Client: My target is a hemerythrin domain-containing protein from Methanomassiliicoccus luminyensis. The site mixes greasy and polar side chains along helices, with a stretch of loop beside them. How can a nanobody cover the hydrocarbon without burying polar groups that have no partner?

The target sequence is: MCGAVRRPMMDLFEMIRKEHKEIMKATERLIGSDPADRVDTMGDLIVRALTHMSAEEHSIYPAIEQLQGVYRSIGLRNEEDHYMARAVLNDLLYKGLDHEHWTAKLQLLRDLFQRHMESEEDITFGAIAGHFTQEEINELADKYRKTQAELTRVGVPASTMANR

The starting nanobody is: QVQLVESGGGLVQAGGSLRLSCAASGFFLFLANVYWYRQAPGKEREWVAAISSISGTTRYADSVKGRFTISRDNAKNTVYLQMNSLKPEDTAVYYCNVQREDLFGKPYEYWGQGTQVTVSA

Here is the predicted structure of the unmutated complex.
Amino acid sequence: MCGAVRRPMMDLFEMIRKEHKEIMKATERLIGSDPADRVDTMGDLIVRALTHMSAEEHSIYPAIEQLQGVYRSIGLRNEEDHYMARAVLNDLLYKGLDHEHWTAKLQLLRDLFQRHMESEEDITFGAIAGHFTQEEINELADKYRKTQAELTRVGVPASTMANR
Amino acid sequence: QVQLVESGGGLVQAGGSLRLSCAASGFFLFLANVYWYRQAPGKEREWVAAISSISGTTRYADSVKGRFTISRDNAKNTVYLQMNSLKPEDTAVYYCNVQREDLFGKPYEYWGQGTQVTVSA
Repeated sequence: MCGAVRRPMMDLFEMIRKEHKEIMKATERLIGSDPADRVDTMGDLIVRALTHMSAEEHSIYPAIEQLQGVYRSIGLRNEEDHYMARAVLNDLLYKGLDHEHWTAKLQLLRDLFQRHMESEEDITFGAIAGHFTQEEINELADKYRKTQAELTRVGVPASTMANR
Repeated sequence: QVQLVESGGGLVQAGGSLRLSCAASGFFLFLANVYWYRQAPGKEREWVAAISSISGTTRYADSVKGRFTISRDNAKNTVYLQMNSLKPEDTAVYYCNVQREDLFGKPYEYWGQGTQVTVSA
């Protein structure tokens, strides 16, 4: 007798780890891409990265930042890493696409992502697991998914949808 | 620097077809909402068609539904307006309008210089 499936579940941490791997793969694909493929490959990276970062910013980072001491600083540092990633991505999109500096900027972005994601999976996940109940972690996962669903429906990073 | 260049306008007989292009440089059109507007002499500029950022969802004014098709070619960073079954009422200057946000949410809007479409009876 098959038991009821309780939740179609990838837990919050598994979901984030999977997205980290996907972003790193998309970044490496973009670094290795021929110029003819760069627009589509960049689009894929942008959607994955911004959807992921926004979901963390509306879920796990606010939660960590309500903690005291070093844990609050972890959340703030993660937000600063996201700001830097956005700045590099913005440059790549809107300046110098044909570009002796393009590859160098992508390599720096990859290094930032790798360091951020390794630190997050090592330190930030531990902070969450150590300070929140499983029910609270499930609520964070729900916020995470809701943010991603909203962004997918309206497009990437877009507050522009609204005005007509 | 951002530039939008429309092309493909011209003179055509009623029932004919034209394909307008809006080519962008300085950013990816994939990340922008792109609109076609038109303005006939002595009239206000009116919306014609739109293609949304990312998803590419298309929308059309009632006056052109079924005759016009907007599309995007990411490799050429260009949006097209295929205009079929043209009528004298479609005579206008056609403008490409791009609306986007940067990755920090700052809004930008750009207009092309326009391309003339003239449909003779």

Consultant: It has to match both shape and chemistry, which we can examine design by design. All structures and binding outcomes here are computed, not measured. Numbering runs sequentially along each chain, with no antibody scheme. Mutations are always in the binder, and each design is compared with the parent sequence, the best one so far.

Client: The start has no reliable pose, so I54 in CDR2 and L103 in CDR3 have no known partners. Does I54T/L103H do anything to binding at all?

Consultant: Yes, it is predicted to weaken it. The pose is still uncertain, so contacts cannot explain the result, and we keep the starting sequence.

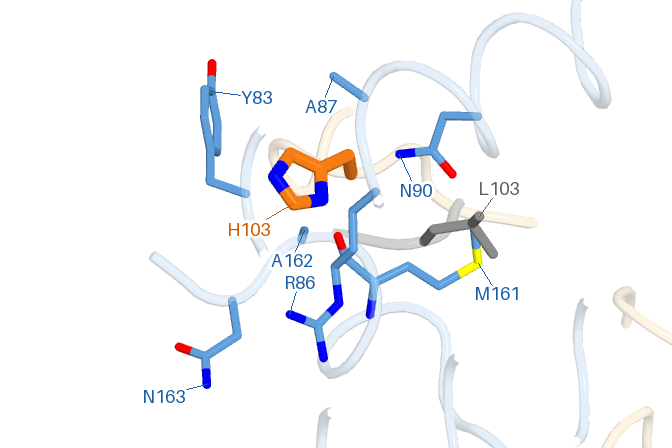
L103H near target Y83, R86, A87 and N90, with the old side chain gray, the new one orange and target residues blue. Throughout, dashed lines are the polar contacts of just the one model drawn; the text follows the consensus of the predictions, so the two can differ.

Client: F30 in CDR1 and R100 in CDR3 also lack assignable contacts. Does F30V/R100V weaken the interaction?

Consultant: No, the modelled interaction tightens, and this becomes the parent sequence. A credible pose emerges, with V30 against target V47 and V100 making no consistent contact. A compact side chain may suit that helix surface, though removing the arginine could also matter.

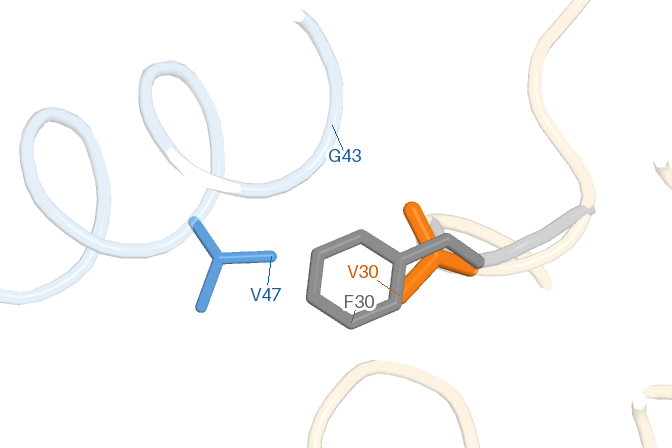
F30V beside target G43 and V47, with the old binder laid onto the new pose.

Client: L31 in CDR1 rests against target I46. What happens to binding if we go with L31G?

Consultant: Predicted binding gets much weaker, and the pose becomes unreliable. Glycine removes the hydrocarbon covering I46 and makes the loop more flexible, either of which could be costly.

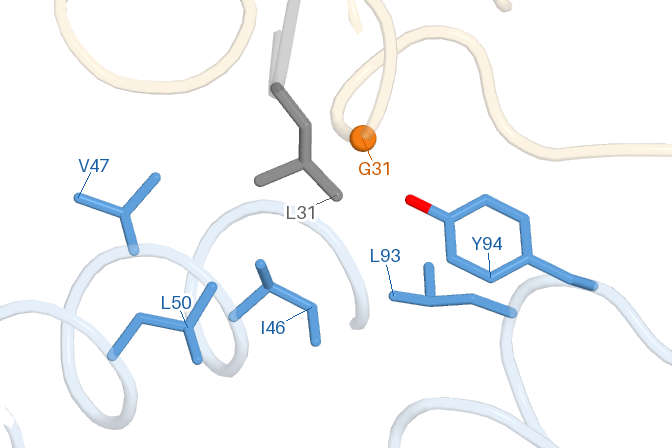
L31G with target I46, V47, L50, L93 and Y94.

Client: S53 in CDR2 grazes target L151 and T152. L103 nestles among target L50, R86, L89, N90 and L93, its backbone hydrogen-bonding to R86 and N90. Is S53A/L103I an improvement over the parent sequence?

Consultant: No, it is predicted to be a large step backward, with no dependable pose. Isoleucine is just as greasy but branches closer to the backbone, so it may fit poorly. The lost serine hydroxyl could also contribute.

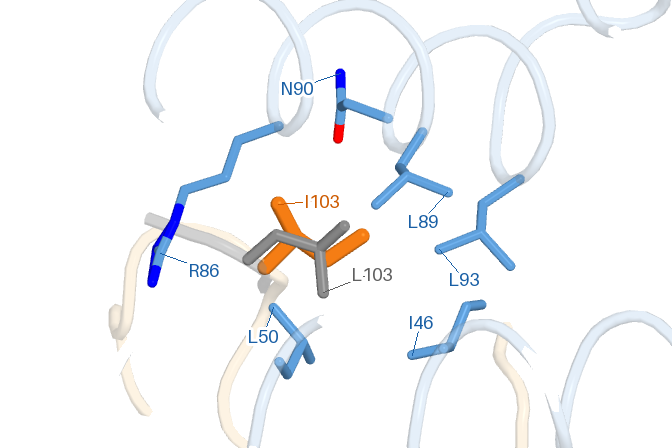
L103I among target I46, L50, R86, L89, N90 and L93.

Client: F104 in CDR3 lies against target Y83, R86, A87 and N90. Does F104A do anything to binding?

Consultant: Yes, it weakens it greatly in the prediction, and no clear pose remains. A methyl group is probably too small to cover this patch, where even the polar residues offer a ring face or carbon chain to pack against.

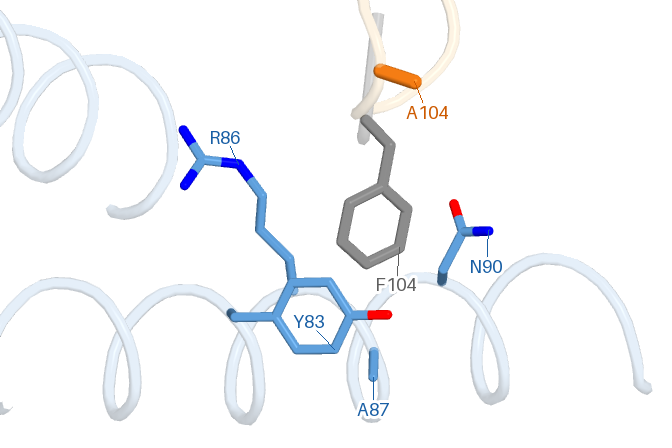
F104A by target Y83, R86, A87 and N90, with the variant laid onto the earlier pose.

Client: In CDR2, S52 touches target V154 and I54 touches target V47. Does S52T/I54L weaken the interaction?

Consultant: No, the computed interaction is essentially unaffected. T52 keeps V154, while L54 keeps V47 and reaches target L151. Binder A75, N77 and D102 also pick up target D40, V39 and N90, respectively. Both swaps preserve side-chain character, which may be why they are tolerated, but the extra contacts bring no clear gain and the parent sequence stays.

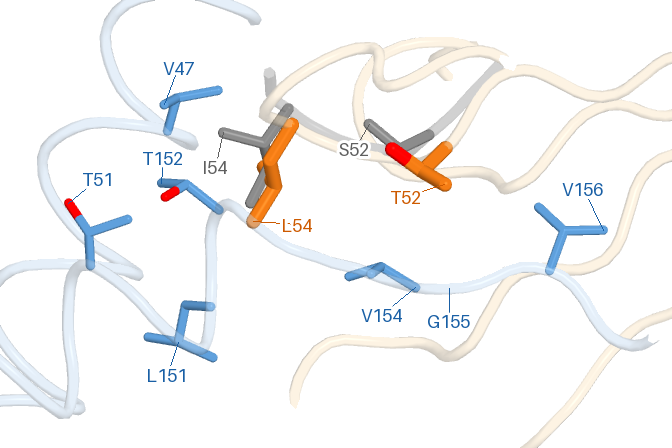
I54L and S52T near target V47, L151, T152 and V154.

Client: S55 in CDR2 touches target T152 and hydrogen-bonds to its backbone, and F104 covers the Y83 patch. What happens if we go with S55G/F104L?

Consultant: Predicted binding improves, and both mutations carry forward. G55 only brushes T152, while L104 retains Y83, R86, A87 and N90. Binder D102 now meets target N90 and Y94, and binder A75 meets target D40. Position 104 seems to need hydrophobic bulk but no aromatic ring, and glycine may ease the CDR2 turn. Their contributions cannot be separated.

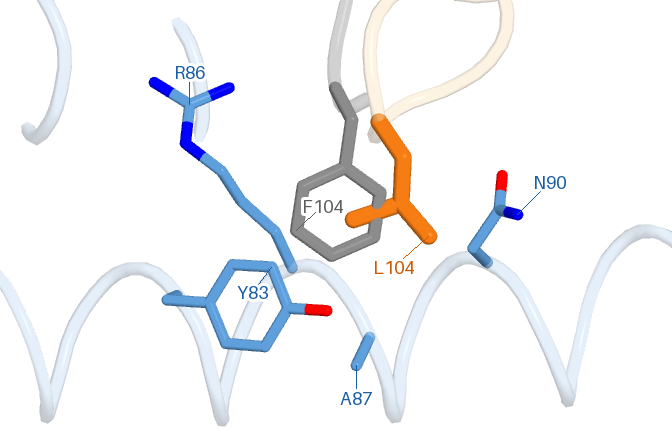
F104L against target Y83, R86, A87 and N90.

Client: L31 sits on target I46. L103 contacts target L50, L89, N90 and L93, with a backbone hydrogen bond to N90. Is L31D/L103D an improvement?

Consultant: No, the prediction is far worse and gives no trustworthy pose. Burying a carboxylate against hydrocarbon strips away its water without supplying a partner, a likely problem at either position.

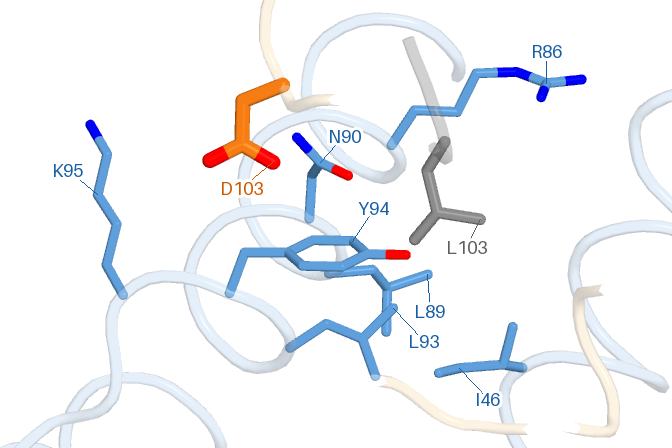
L103D near target I46, L89, N90 and L93, with the variant laid onto the earlier pose.

Client: Besides L31 on target I46, we have R59 in CDR2 against target V156. Does L31V/R59G do anything to binding?

Consultant: Yes, it is expected to weaken it, although a pose survives. V31 still reaches I46, G59 merely skims target V154, and binder A75 loses target D40. Both side chains are shorter, so reduced packing is a plausible cause.

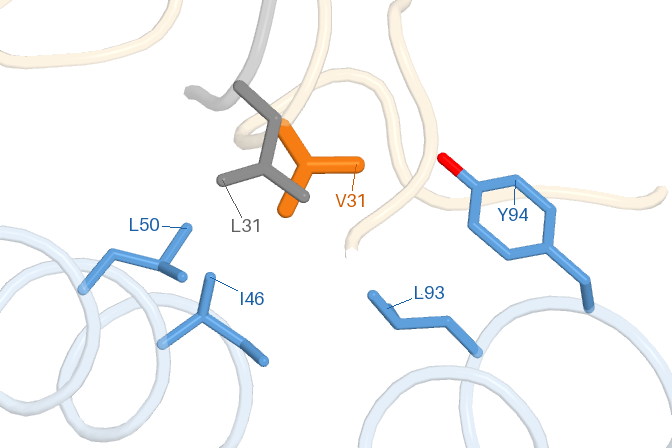
L31V with target I46, L50, L93 and Y94.

Client: S52 touches target V154 and hydrogen-bonds to the backbone of target T152, while L103 occupies its leucine-lined pocket. Does S52H/L103Y weaken the interaction?

Consultant: Yes, the modelled interaction weakens sharply and has no settled pose. Both mutations put rings where smaller side chains fit, so crowding at either spot could be responsible.

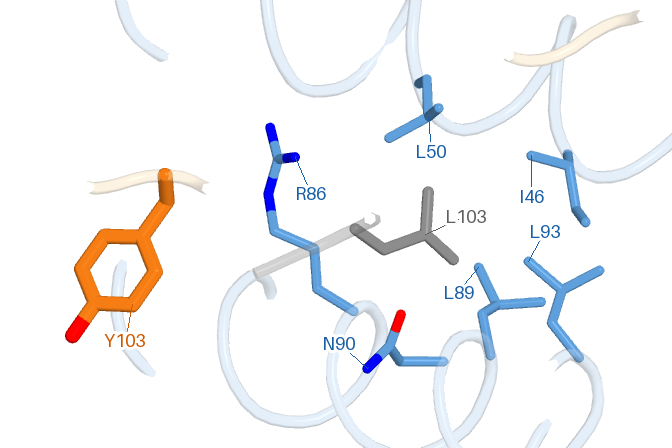
L103Y among target I46, L50, L89, N90 and L93, with the variant laid onto the earlier pose.

Client: V30 rests on target V47, and binder A50 in CDR2 lightly touches target V156. What happens if we go with V30Y/A50L?

Consultant: Binding is predicted to get much weaker, with the pose again uncertain. Tyrosine restores a ring at position 30, where the poorly defined start had phenylalanine. That suggests limited room, though the larger L50 in the binder may be at fault too.

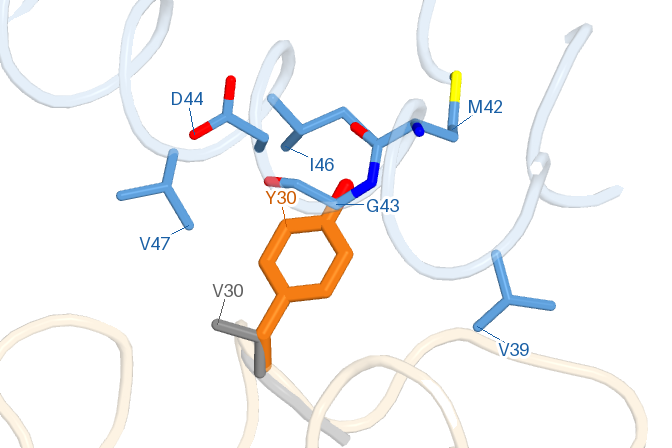
V30Y near target G43, I46 and V47, with the variant laid onto the earlier pose.

Client: F28 in CDR1 contacts target V39, M42 and L93, and L103 lies among target L50, L89, N90 and L93. Is F28L/L103T an improvement?

Consultant: No, it is a major predicted setback, without a reliable pose. Threonine is shorter and more polar than leucine, so it probably fills the pocket badly. The effect of F28L alone is unknown.

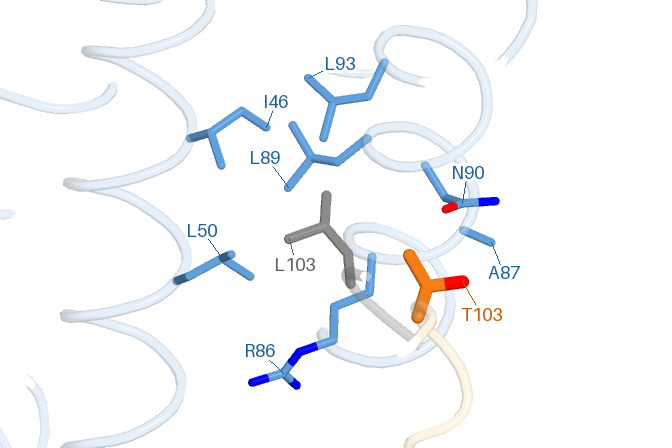
L103T with target L50, R86, L89, N90 and L93.

Client: G26 in CDR1 just brushes target Y94, and L103 has those same pocket contacts. Does G26E/L103T do anything to binding?

Consultant: Yes, computed binding falls steeply, and no pose is well supported. L103T has now fared badly with different companions, which points toward the threonine without clearing either companion.

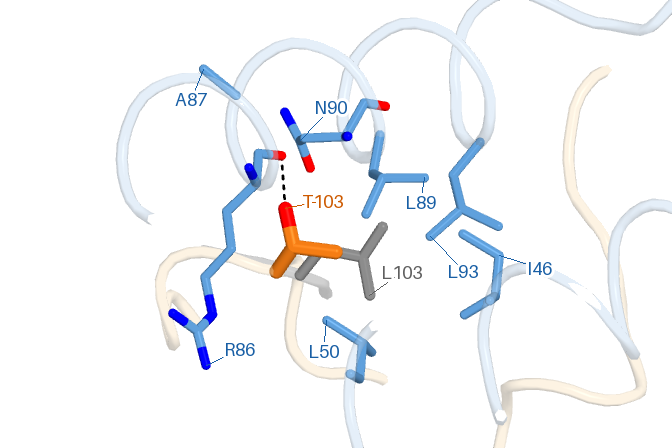
L103T surrounded by target I46, L50, L89, N90 and L93.

Client: R59 leans on target V156, and L104 covers target Y83, R86, A87 and N90. Does R59I/L104H weaken the interaction?

Consultant: Yes, it weakens the predicted interaction considerably, leaving the pose unresolved. Histidine has bulk but may be too polar for a patch that accepts leucine and phenylalanine. Isoleucine also lacks arginine's reach and charge.

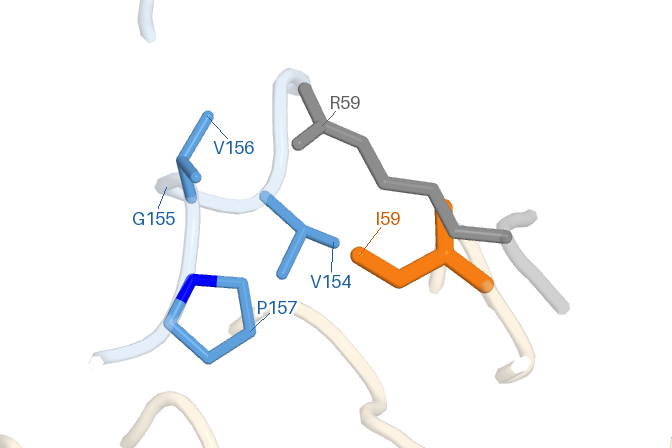
R59I beside target V154, G155, V156 and P157.

Client: S52 meets target V154 and bonds to the T152 backbone, with R59 on target V156. What happens if we go with S52R/R59L?

Consultant: Expected binding gets far weaker, and there is no convincing pose. Position 52 has tolerated threonine, whereas the histidine and arginine designs both fare poorly, hinting at a tight space. Each carries another mutation, so that remains an inference.

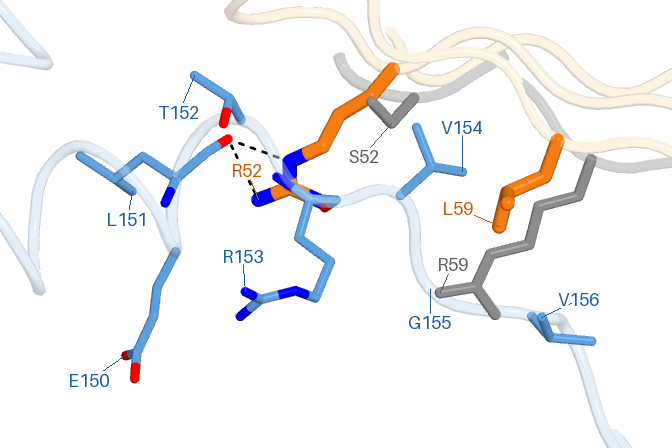
S52R and R59L along target T152, R153, V154 and V156.

Client: F28 lies against target V39, M42 and L93. Is F28P an improvement over the parent sequence?

Consultant: Yes, a large predicted improvement, and it becomes the parent sequence. The pose shifts: P28 keeps V39 and L93 but trades M42 for target G43, which V30 now touches too. Binder N33 and S53 gain hydrogen bonds to the backbone of target V156. Meanwhile R59 leaves V156, A75 leaves D40, and L103 leaves L93.

Target G43 has no side chain, so compact residues can approach the helix closely. Proline may exploit that while stiffening CDR1. This single mutation gets the credit, though some benefit probably comes from reseating the whole binder.

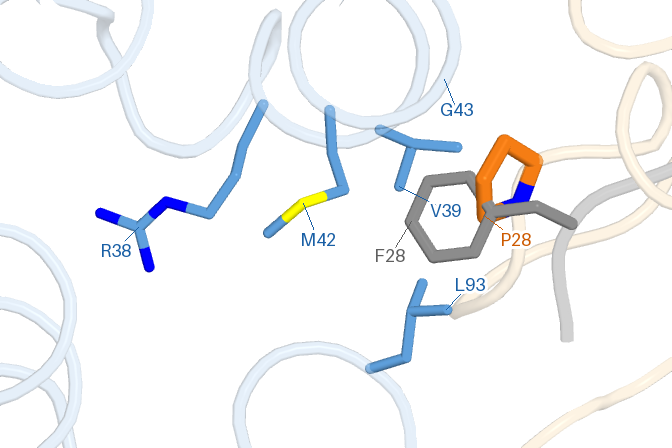
F28P with target V39, M42, G43 and L93.

Client: I54 touches target V47, and T57 in CDR2 hydrogen-bonds to the backbone of target R153. Does I54G/T57S do anything to binding?

Consultant: Yes, the prediction is weaker binding, with a shifted pose. G54 has no lasting contact and S57 only grazes R153. The hydrogen bond from N33 to target V156 disappears, as does one between the backbones of G55 and target T152. Serine keeps a hydroxyl, but the trimmed loop may no longer hold it in place.

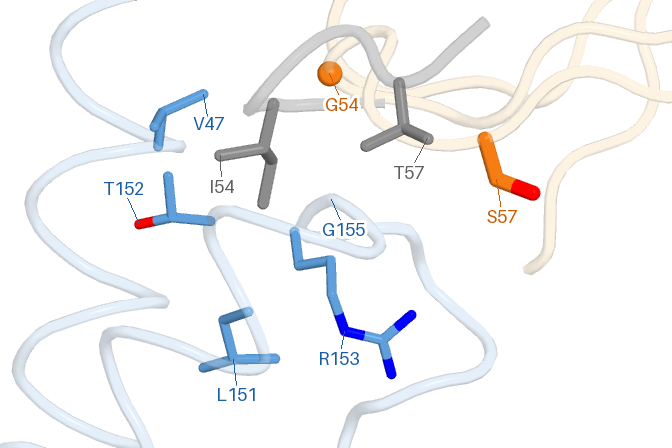
I54G and T57S near target V47, L151, T152 and R153.

Client: Which design is best overall?

Consultant: The one carrying F28P/F30V/S55G/R100V/F104L. Its predicted binding is far better than the start's, and its modelled interface is well defined.

Its sequence is: QVQLVESGGGLVQAGGSLRLSCAASGFPLVLANVYWYRQAPGKEREWVAAISSIGGTTRYADSVKGRFTISRDNAKNTVYLQMNSLKPEDTAVYYCNVQVEDLLGKPYEYWGQGTQVTVSA

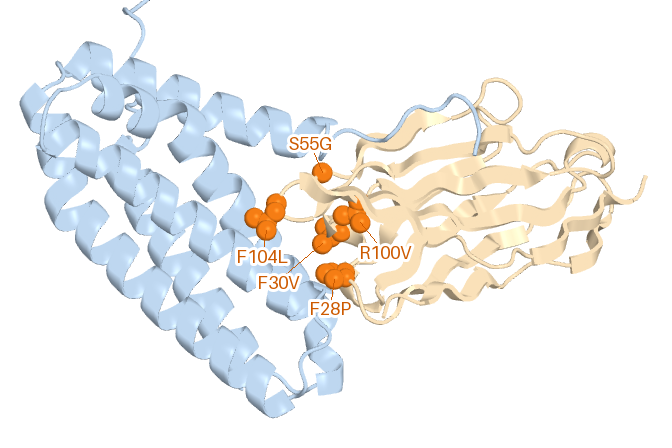
The final complex, with the target pale blue, the binder pale orange and side chains that differ from the start as orange spheres.

Client: So what does this target want from a binder?

Consultant: The predictions favor closely fitted hydrophobic side chains on the helices. In CDR1, that means compact P28 and V30 over target G43, and L31 against target I46 and L93. In CDR3, it means L103 among target I46, L50, R86, L89 and N90, with sizeable, nonpolar L104 on the Y83 patch. Binder position 54 suits isoleucine or leucine against target V47.

Around that core, the models favor small residues that hydrogen-bond to the target's backbone: N33 and S53 to V156, G55 to T152, and T57 to R153. Binder Q99 and D102 add hydrogen bonds to target S159 and N90, while F27 and Y108 lie against target Y94, though none of these is mutated here.

The clearest predicted hazards are stripping the side chain at binder position 31 or 104. Paired mutations also argue against charge at 31 or 103, bulk at 30 or 52, and replacing L103 even with isoleucine.